The target is a histidine kinase from Bacillota, and the sequence shown may be only one domain of it.

Target sequence: MKLTIHESNDQDELEIIVKCKEMNEEVIKVLTSIRSLERKVLGTLDGKIHLLLPSDIFYFESVDKKNFAYTKQSVYEVSLRLYQIEELFGDGNFFRATKATILNLDKIKTITPRLGGRVEVTLDNGENMIVSRQYVSGLKEKIGF

Starting binder sequence: LEELLRQIAAYEAYLEEHGITDEDFDADSDEADERRLLAEGKITEEQFRRRIVRHGYMRVKRLYRIAKLEAERQ

Modelled complex:
Amino acid sequence: MKLTIHESNDQDELEIIVKCKEMNEEVIKVLTSIRSLERKVLGTLDGKIHLLLPSDIFYFESVDKKNFAYTKQSVYEVSLRLYQIEELFGDGNFFRATKATILNLDKIKTITPRLGGRVEVTLDNGENMIVSRQYVSGLKEKIGF
Amino acid sequence: LEELLRQIAAYEAYLEEHGITDEDFDADSDEADERRLLAEGKITEEQFRRRIVRHGYMRVKRLYRIAKLEAERQ
């Protein structure tokens, strides 16, 4: 297998080109591995199922036993429980900020200390969110502040 | 939208005044769960009241966020 990397200022998105003589089992395994990197989140809105990119999600929040994913455009109900979200995405950018909230660290714009050992974050969409005391030390370790 | 913001501000003032935090409730609960726990004697009446207020706050915040997004789309 030959790997060639082209960097260009003109490239607006990651592009993967698989050149092969035939679509055999080896090629299918490569494609399957690449597709597993694009894990999507299923969210429901207005009776329709939406496939959400994790990178579009600002945070997940649990309200009255229901779980919601918040994007810039809409709020979607998700069937995943918060602990499942942590298991699936916790190695990445998603971090438990409160008992009821998992936030996307890539969406943090500012971090401000608050009374009682808490931290307030401002997200790229302008929302403010409090990180509970019990989670602040974990946040410091993950971000390095 | 303004009414929801007023409710949020009232909730936040109440929560701050009474020291109600996410330590006061289970994230995987609703009001029916809290009533059951009270009836079973697993939480006190004071704990029940604090948890119900917290549930109400979370619900109003969600409603506000939905309404705000709907208004911005129009």
């Amino acid at each position: 297998m030959k790997l060639t990397i082209h960097e260009s200022n003109d490239q607006d998105e990651l592009e993967i080109i698989v050149k092969c003589k035939e679509m055999n089992e080896e090629v299918i395994k490569v494609l399957t591995s690449i597709r597993s990197l694009e894990r999507k989140v299923l969210g429901t809105l207005d009776g329709k199922i939406h496939l959400l990119l994790p990178s579009d999600i600002f945070y997940f929040e649990s309200v009255d036993k229901k779980n919601f994913a918040y994007t810039k455009q809409s709020v979607y109900e998700v069937s995943l429980r918060l602990y499942q979200i942590e298991e699936l995405f916790g190695d990445g950018n998603f971090f438990r900020a409160t008992k009821a909230t998992i936030l996307n660290l890539d969406k943090i714009k500012t971090i401000t200390p608050r009374l009682g050992g808490r931290v307030e974050v401002t997200l790229d969409n302008g929302e403010n969110m409090i990180v509970s005391r019990q989670y602040v030390s974990g946040l410091k370790e993950k971000i390095g502040f | 939208l303004e009414e929801l913001l007023r409710q949020i501000a009232a909730y936040e003032a109440y929560l701050e005044e009474h020291g109600i935090t996410d330590e006061d409730f289970d994230a995987d609960s609703d009001e029916a769960d809290e009533r059951r726990l009270l009836a079973e004697g697993k939480i006190t009446e004071e704990q029940f009241r604090r948890r119900i207020v917290r549930h109400g706050y979370m619900r109003v915040k969600r409603l506000y966020r939905i309404a705000k997004l709907e208004a911005e789309r129009q």

No binding has been measured for any design here; the structures, the contacts and the verdicts on binding are all computed.

Take the starting binder as the parent, the design that each variant is built from and compared with. Two replacements go into one of its loops together: F25V, which trims an aromatic side chain to a small nonpolar one, and D28E, which keeps the negative charge but lengthens the side chain. Does the pair help?

Prediction: yes, binding is expected to improve. In the parent, binder D28 forms a salt bridge with target R81. E28 keeps that salt bridge, lies against target R81 and L82, and adds hydrogen bonds to target N67 and to the backbone of target L82. Position 25 changes less: F25 makes slight contact with target K99 and A100, and V25 only with K99. Some neighboring contacts go, including a backbone hydrogen bond from binder A27 to target S62. The longer acid probably reaches more of the target, but the replacements arrive together, so neither can claim the gain. Both carry forward, and the parent now has V25 and E28.

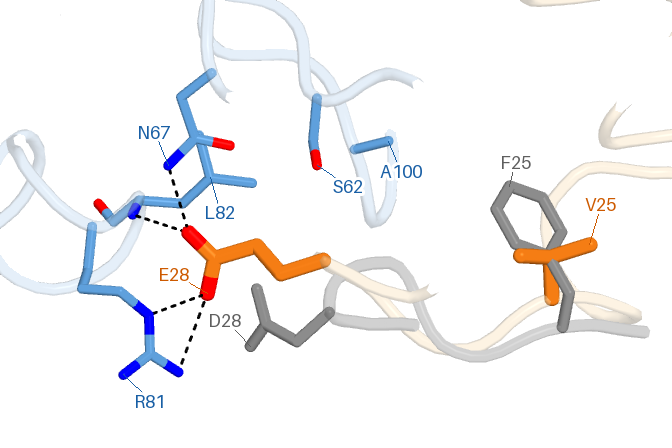
F25V and D28E, with the old side chains in gray, the new ones in orange and target residues S62, N67, R81, L82 and A100 in blue. These views use one predicted model apiece and draw its polar contacts as dashes; the text goes by what most predictions agree on, which may be fewer bonds.

Next to E28 in the same loop sits A27, one of the smallest side chains available. If A27V adds a little nonpolar bulk there, what happens?

Prediction: binding is reduced. The parent's A27 rests against target K99. V27 touches more of the target, reaching S62, K99 and A100, and its backbone gains a hydrogen bond to S62. Binder H55 also picks up a hydrogen bond to target D64. The cost appears next door, where E28 loses its hydrogen bonds to target N67 and the L82 backbone, along with its contact with L82. The extra bulk may be what unsettles E28. The parent keeps A27.

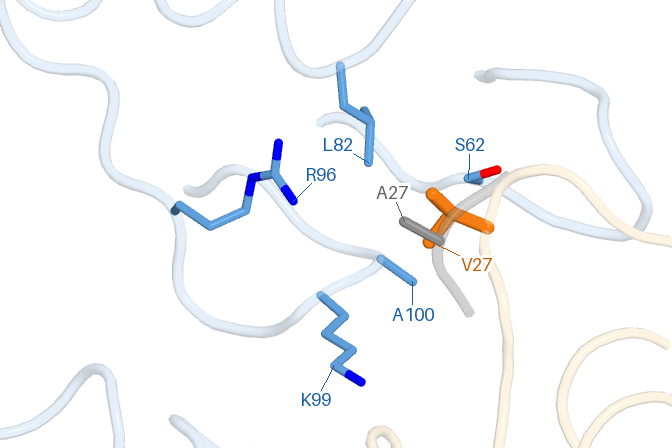
A27V beside target residues S62, L82, R96, K99 and A100.

Now consider two acids in the binder's loop region, replaced together: D22Y brings in a large aromatic ring, and D30V a small nonpolar side chain. Can the loop do without these charges?

Prediction: the variant is expected to hurt binding badly. In the parent, binder D22 touches target T98 and forms hydrogen bonds to the backbone of K99 and to S132, while binder D30 lies against target D64 and K65. For the variant, the model finds no placement it can trust, so its new contacts can't be read. Losing two acids near target lysines is a plausible cause, but the pair doesn't show which replacement matters more. The parent stays as it was.

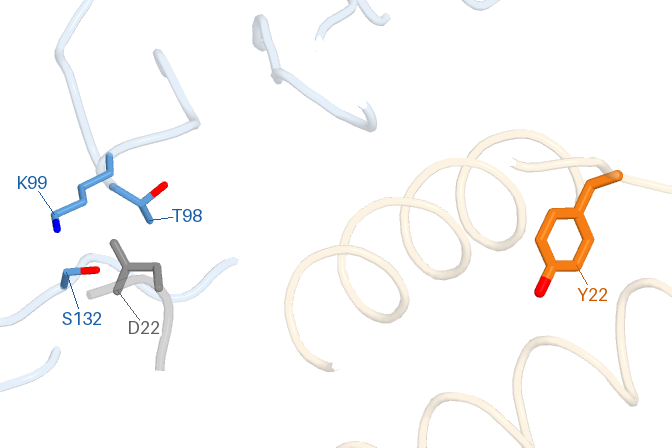
D22Y, laid onto the earlier design's pose, with target residues T98, K99 and S132.

Close to the end of the binder's third helix is R73, long and positively charged. What does R73Y do, putting an aromatic ring with a single hydroxyl in its place?

Prediction: binding is reduced. Binder R73 forms hydrogen bonds to the backbone of target Q73 and to target S74; Y73 holds no lasting contact with the target. Farther away, binder E28 loses its hydrogen bond to target N67, and binder M58 its contact with target E61. Tyrosine has less hydrogen-bonding capacity than arginine, which probably contributes. R73 stays in the parent.

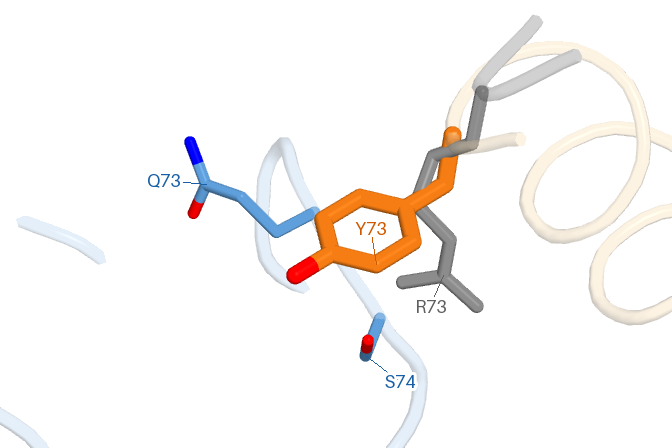
R73Y near target residues Q73 and S74.

Back in the loop, A27G and E28V are made together. One removes a methyl group, and the other swaps a long acid for a nonpolar side chain. Is that a fair trade?

Prediction: no, binding is expected to be weaker. Binder E28 gives up its salt bridge with target R81, its hydrogen bonds to N67 and the L82 backbone, and its contact with L82; V28 only grazes target K65. G27 loses contact with target K99, though its backbone gains a hydrogen bond to S62. Binder D22, E23 and S29 also lose hydrogen bonds to the target, while R59 gains contact with target D64. Valine has no charge to offer R81, a likely part of the loss, but the glycine's share is unknown. The parent is unchanged.

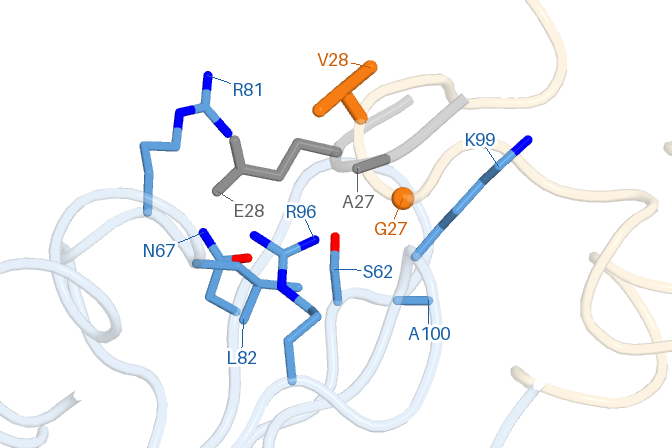
A27G and E28V with target residues S62, N67, R81, L82, R96, K99 and A100.

One step along, S29 is small and polar. Would S29Y, with its far larger aromatic side chain, be tolerated?

Prediction: it is expected to hurt. The backbone-to-backbone hydrogen bond between position 29 and target K65 survives, so the local contact doesn't explain the result. The change shows up at binder D22, which leaves target T98 and the K99 backbone for a salt bridge with target R118 and contacts with I130 and S132. Binder E23 also loses its backbone hydrogen bond to K99. Tyrosine's size may be disturbing the loop. S29 remains.

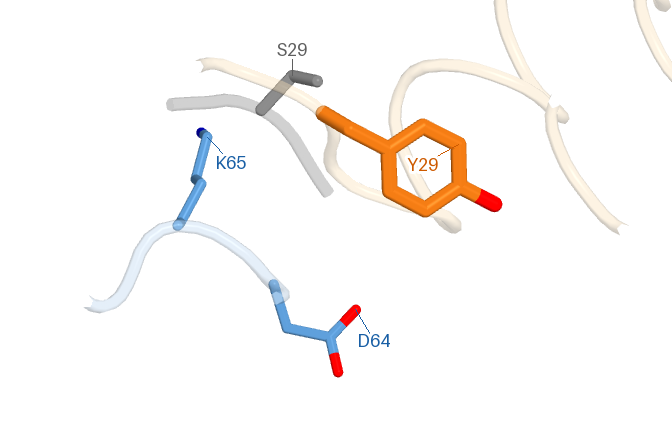
S29Y with target residues D64 and K65.

The binder's second helix carries E34. E34D keeps the charge and shortens the side chain. Does the difference register?

Prediction: binding is essentially unchanged. Neither E34 nor D34 holds a steady contact with the target, which fits such a quiet result. Nearby, the backbone of binder V25 gains a hydrogen bond to target K99, and binder D33 gains contact with target K65, without a visible benefit. With no gain to carry forward, the parent keeps E34.

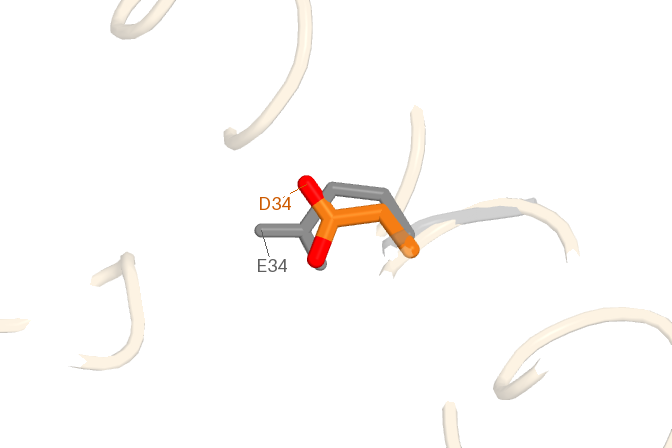
E34D, with no target residue close enough to be drawn.

At position 28, E28R preserves length but reverses the charge. How does the target respond?

Prediction: binding is strongly reduced. The parent's E28 has its salt bridge with target R81 and its hydrogen bonds to N67 and the L82 backbone. R28 has none of these and sits near R81 with the same positive charge. Binder A27 gains a backbone hydrogen bond to target S62 and contact with A100 but leaves K99, and binder D22 loses its hydrogen bond to the K99 backbone. This replacement is made alone, so the loss belongs to it, and repulsion between like charges is the likely reason. E28 stays.

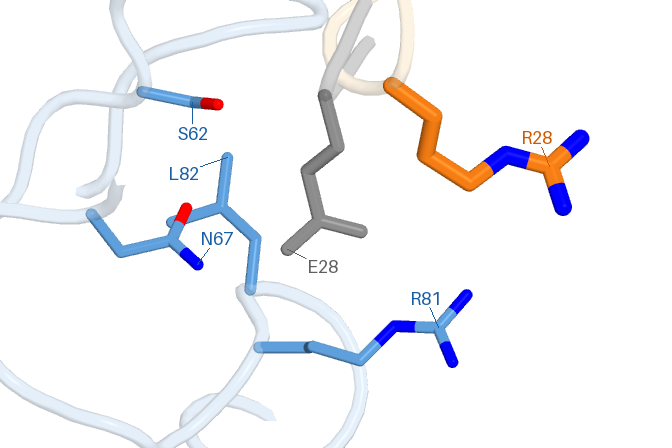
E28R with target residues S62, N67, R81 and L82.

In the middle of the third helix is R62. What if R62L exchanges its long, charged side chain for a nonpolar one?

Prediction: binding is improved. The parent's R62 lies against target V63 and F68; L62 keeps both neighbors and adds Y70. In the loop, a backbone hydrogen bond to target K99 passes from binder E23 to V25. A nonpolar side chain probably suits this nonpolar and aromatic patch better than a charged one. R62L is a single replacement, so the gain is its own. It carries forward, and the parent now has V25, E28 and L62.

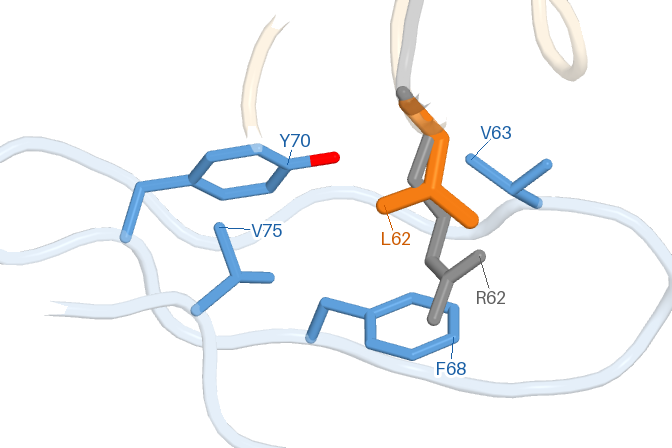
R62L among target residues V63, F68, Y70 and V75.

The next variant pairs E16D, a shorter acid in the first helix, with E28S, a small uncharged side chain in the loop. Will the new parent absorb both?

Prediction: no, binding is reduced. E16 has no steady target contact before or after replacement. E28, by contrast, loses its salt bridge with target R81, its hydrogen bonds and its contact with L82, leaving S28 with slight touches on K65 and R81. Binder D22 and V25 lose their hydrogen bonds to target K99, and A27 exchanges its contact with K99 for a backbone hydrogen bond to S62. Serine's lack of charge is a likely factor, though the pairing leaves E16D's part untested. Neither is kept.

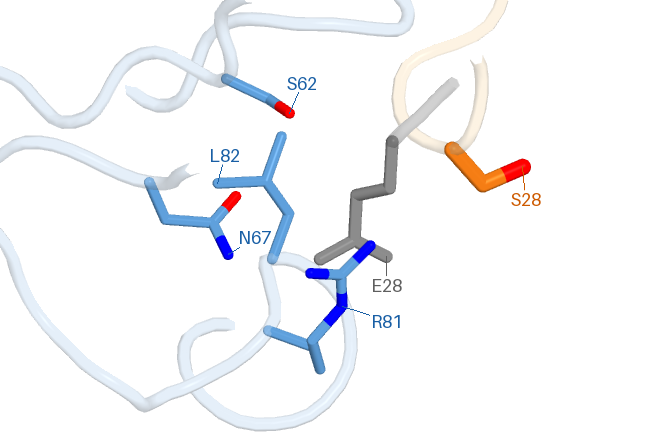
E28S with target residues S62, N67, R81 and L82.

A27S adds a hydroxyl in the loop, while R59M removes a positive charge from the third helix. Do they work as a pair?

Prediction: the variant is expected to bind less well. S27 does gain something, a side-chain hydrogen bond to the backbone of target K99. M59, however, loses R59's salt bridge with target D64 and merely rests against V63 and D64. Binder D30 now sits near D64 with the same negative charge, and binder D22 and V25 lose hydrogen bonds to K99. Uncharged methionine can't pair with D64, which may outweigh the serine's gain, but the two effects aren't separated. The parent stands.

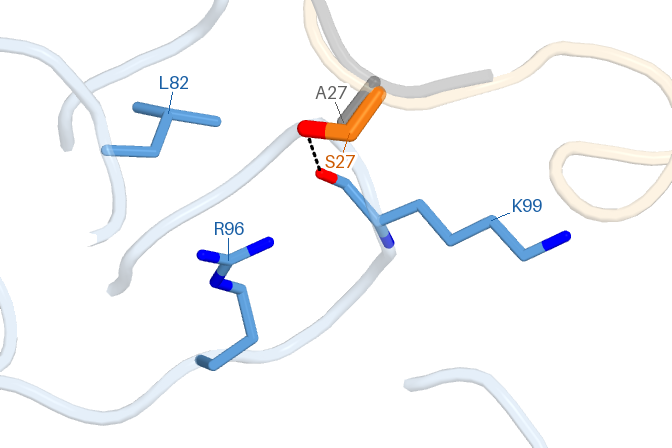
A27S with target residues L82, R96 and K99.

Charge is preserved in the next pair: D30E lengthens an acid in the loop, and R59K exchanges one positive side chain for another in the third helix. Is keeping the charge enough?

Prediction: not here; binding is reduced. E30 gains a salt bridge with target K65 but also brings its negative charge close to target D64. K59 still touches D64, yet the salt bridge that R59 makes is gone. Binder E23 gains a backbone hydrogen bond to target K99. The crowding of like charges around D64 may offset the new salt bridge, though neither replacement can be blamed alone. D30 and R59 remain.

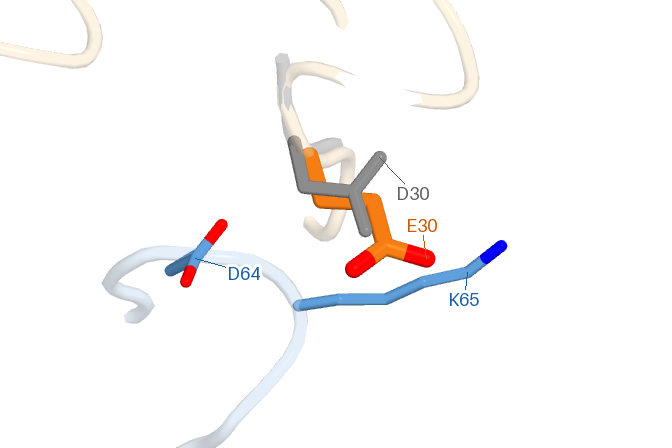
D30E with target residues D64 and K65.

Position 22 now changes alone. D22W puts the largest natural side chain where a small acid sits in the loop. Does the added surface pay?

Prediction: it is expected to hurt. W22 touches target T98 and A100, but D22's hydrogen bonds to the K99 backbone and to S132 are lost. The backbone hydrogen bond from binder V25 to K99 goes too, while binder R59 gains contact with target D64. Tryptophan has no negative charge and is much bulkier, so it is probably a poor stand-in for the acid. D22 stays.

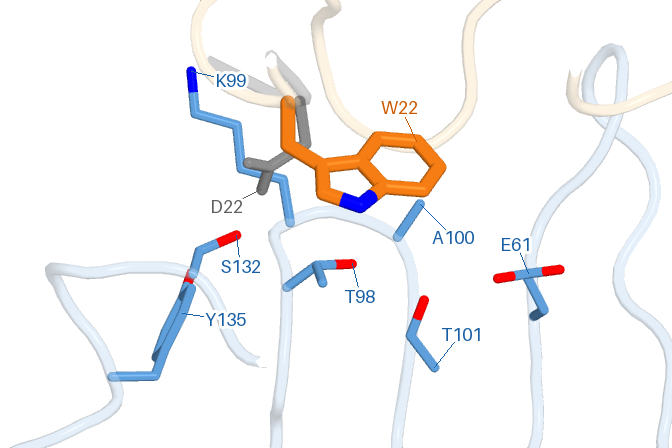
D22W with target residues E61, T98, K99, A100, T101, S132 and Y135.

Position 62 now holds leucine. Would L62Y, an aromatic side chain with a polar tip, do as well?

Prediction: about as well; binding is unchanged. Y62 keeps L62's contacts with target V63 and F68 but gives up Y70. Binder M58 loses contact with V63, and binder E23 gains a backbone hydrogen bond to K99. Tyrosine's ring is largely nonpolar, which may be why this patch accepts it. Without an improvement, the parent keeps L62.

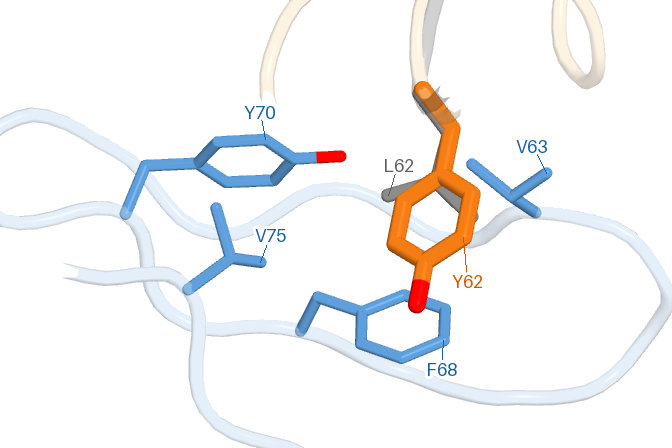
L62Y with target residues V63, F68, Y70 and V75.

Farther along the same helix is L69. L69Q makes the side chain polar at a similar size. Is there something for it to bond with?

Prediction: there is, yet binding is reduced. The parent's L69 rests against target Q73 and S74. Q69 stays near S74, loses Q73 and forms hydrogen bonds to the backbones of target T71 and V75. Binder E23 also gains a backbone hydrogen bond to K99. On contacts alone this looks like a gain, so they don't explain the result; the loss of nonpolar character is one possible reason. L69 is kept.

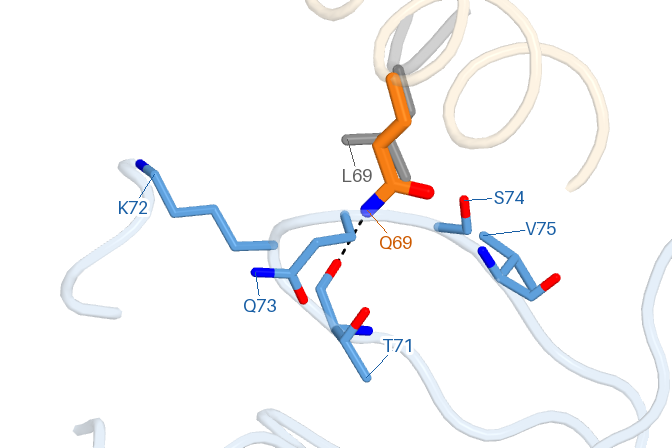
L69Q with target residues T71, K72, Q73, S74 and V75.

R59F tests position 59 by itself, replacing a positive side chain in the third helix with a nonpolar aromatic one. Does the charge matter?

Prediction: it seems to, since binding is reduced. R59's salt bridge with target D64 disappears, and F59 only skims V63 and D64. In the loop, the backbone hydrogen bond to target K99 moves from binder V25 to E23. Phenylalanine has no charge to offer D64, the simplest explanation for the loss. The parent keeps R59.

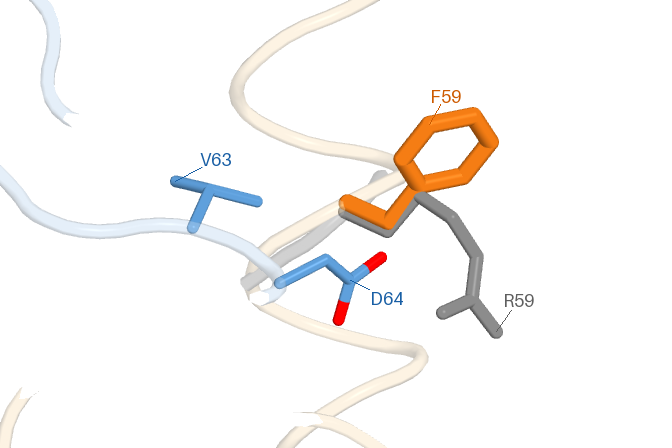
R59F near target residues V63 and D64.

A27V now returns in a parent that carries L62. Does the changed background alter the answer?

Prediction: no, binding is again reduced. V27 keeps the contact with target K99 and gains a backbone hydrogen bond to S62, while binder R59 gains contact with D64. But E28 once more loses its hydrogen bonds to target N67 and the L82 backbone, and V25 loses its own to K99. The same disturbance at E28 in both backgrounds suggests that valine is too bulky here. A27 stays.

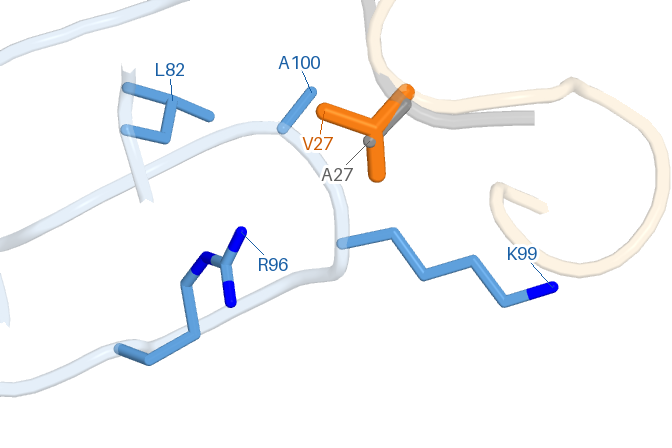
A27V with target residues L82, R96, K99 and A100.

Finally, E28D shortens the loop acid, and I66L reshapes a nonpolar side chain in the third helix. Both are mild on paper. Are they mild in effect?

Prediction: far from it; binding is strongly reduced. D28 keeps the salt bridge with target R81 but loses the hydrogen bonds to N67 and the L82 backbone and the contact with L82. L66 still touches target V75, as I66 does. Binder D22, V25 and A27 lose contacts with K99, though E23 gains a backbone hydrogen bond and D26 a salt bridge there. Aspartate's shorter reach may matter, but the contacts don't account for the size of the drop, and I66L's share is unknown. Neither is carried forward.

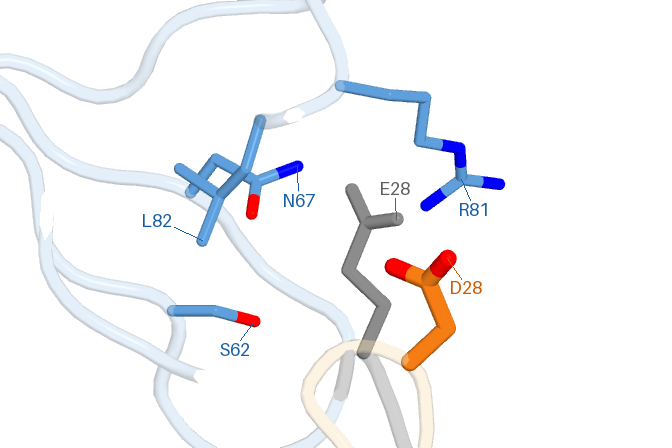
E28D with target residues S62, N67, R81 and L82.

The overall best is therefore the starting binder with F25V, D28E and R62L. Its predicted binding is greatly improved over the start, and its modelled interface is a confident one.

Final binder sequence: LEELLRQIAAYEAYLEEHGITDEDVDAESDEADERRLLAEGKITEEQFRRRIVRHGYMRVKLLYRIAKLEAERQ

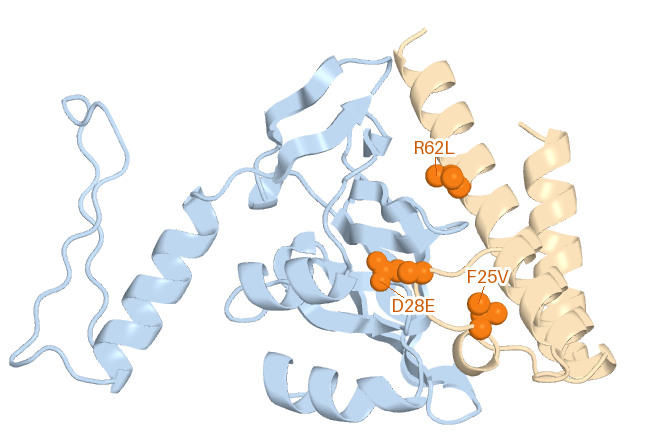
The whole final complex, with the target in pale blue, the binder in pale orange and the side chains that differ from the start as orange spheres.

What the predictions favor is a binder that matches this target's charges at the edges and offers it nonpolar surface in the middle. At position 28 they favor a long acid, which can pair with target R81 and also reach N67 and L82. Reversing the charge is costly by itself. Valine, serine and aspartate also lose ground, though each arrives with another replacement, so the preference for glutamate over aspartate is likely rather than isolated.

Position 22 favors aspartate, which bonds to the K99 backbone and S132; tryptophan alone is worse, and tyrosine fails alongside D30V. Position 27 favors a small side chain, since valine hurts in both backgrounds, while glycine and serine are tested only in pairs. Position 29 favors serine over bulky tyrosine.

On the third helix, position 59 favors arginine to pair with target D64. Phenylalanine alone is worse, and methionine and lysine fail only in company. Position 62 wants a largely nonpolar side chain against V63 and F68, with leucine and tyrosine about equal and both expected to serve better than arginine. Leucine is favored over glutamine at 69, and arginine over tyrosine at 73.

Some questions stay open. V25, D30 and I66 are tested only in combinations, and the contacts of D33, M58 and R65 are never tested directly. Position 34 appears free to be either acid. The things to avoid are positive charge beside R81, extra bulk in the loop around positions 22 to 29, and the loss of positive charge facing D64. New contacts alone are not a reliable guide: several variants gain them and are still predicted to bind less well.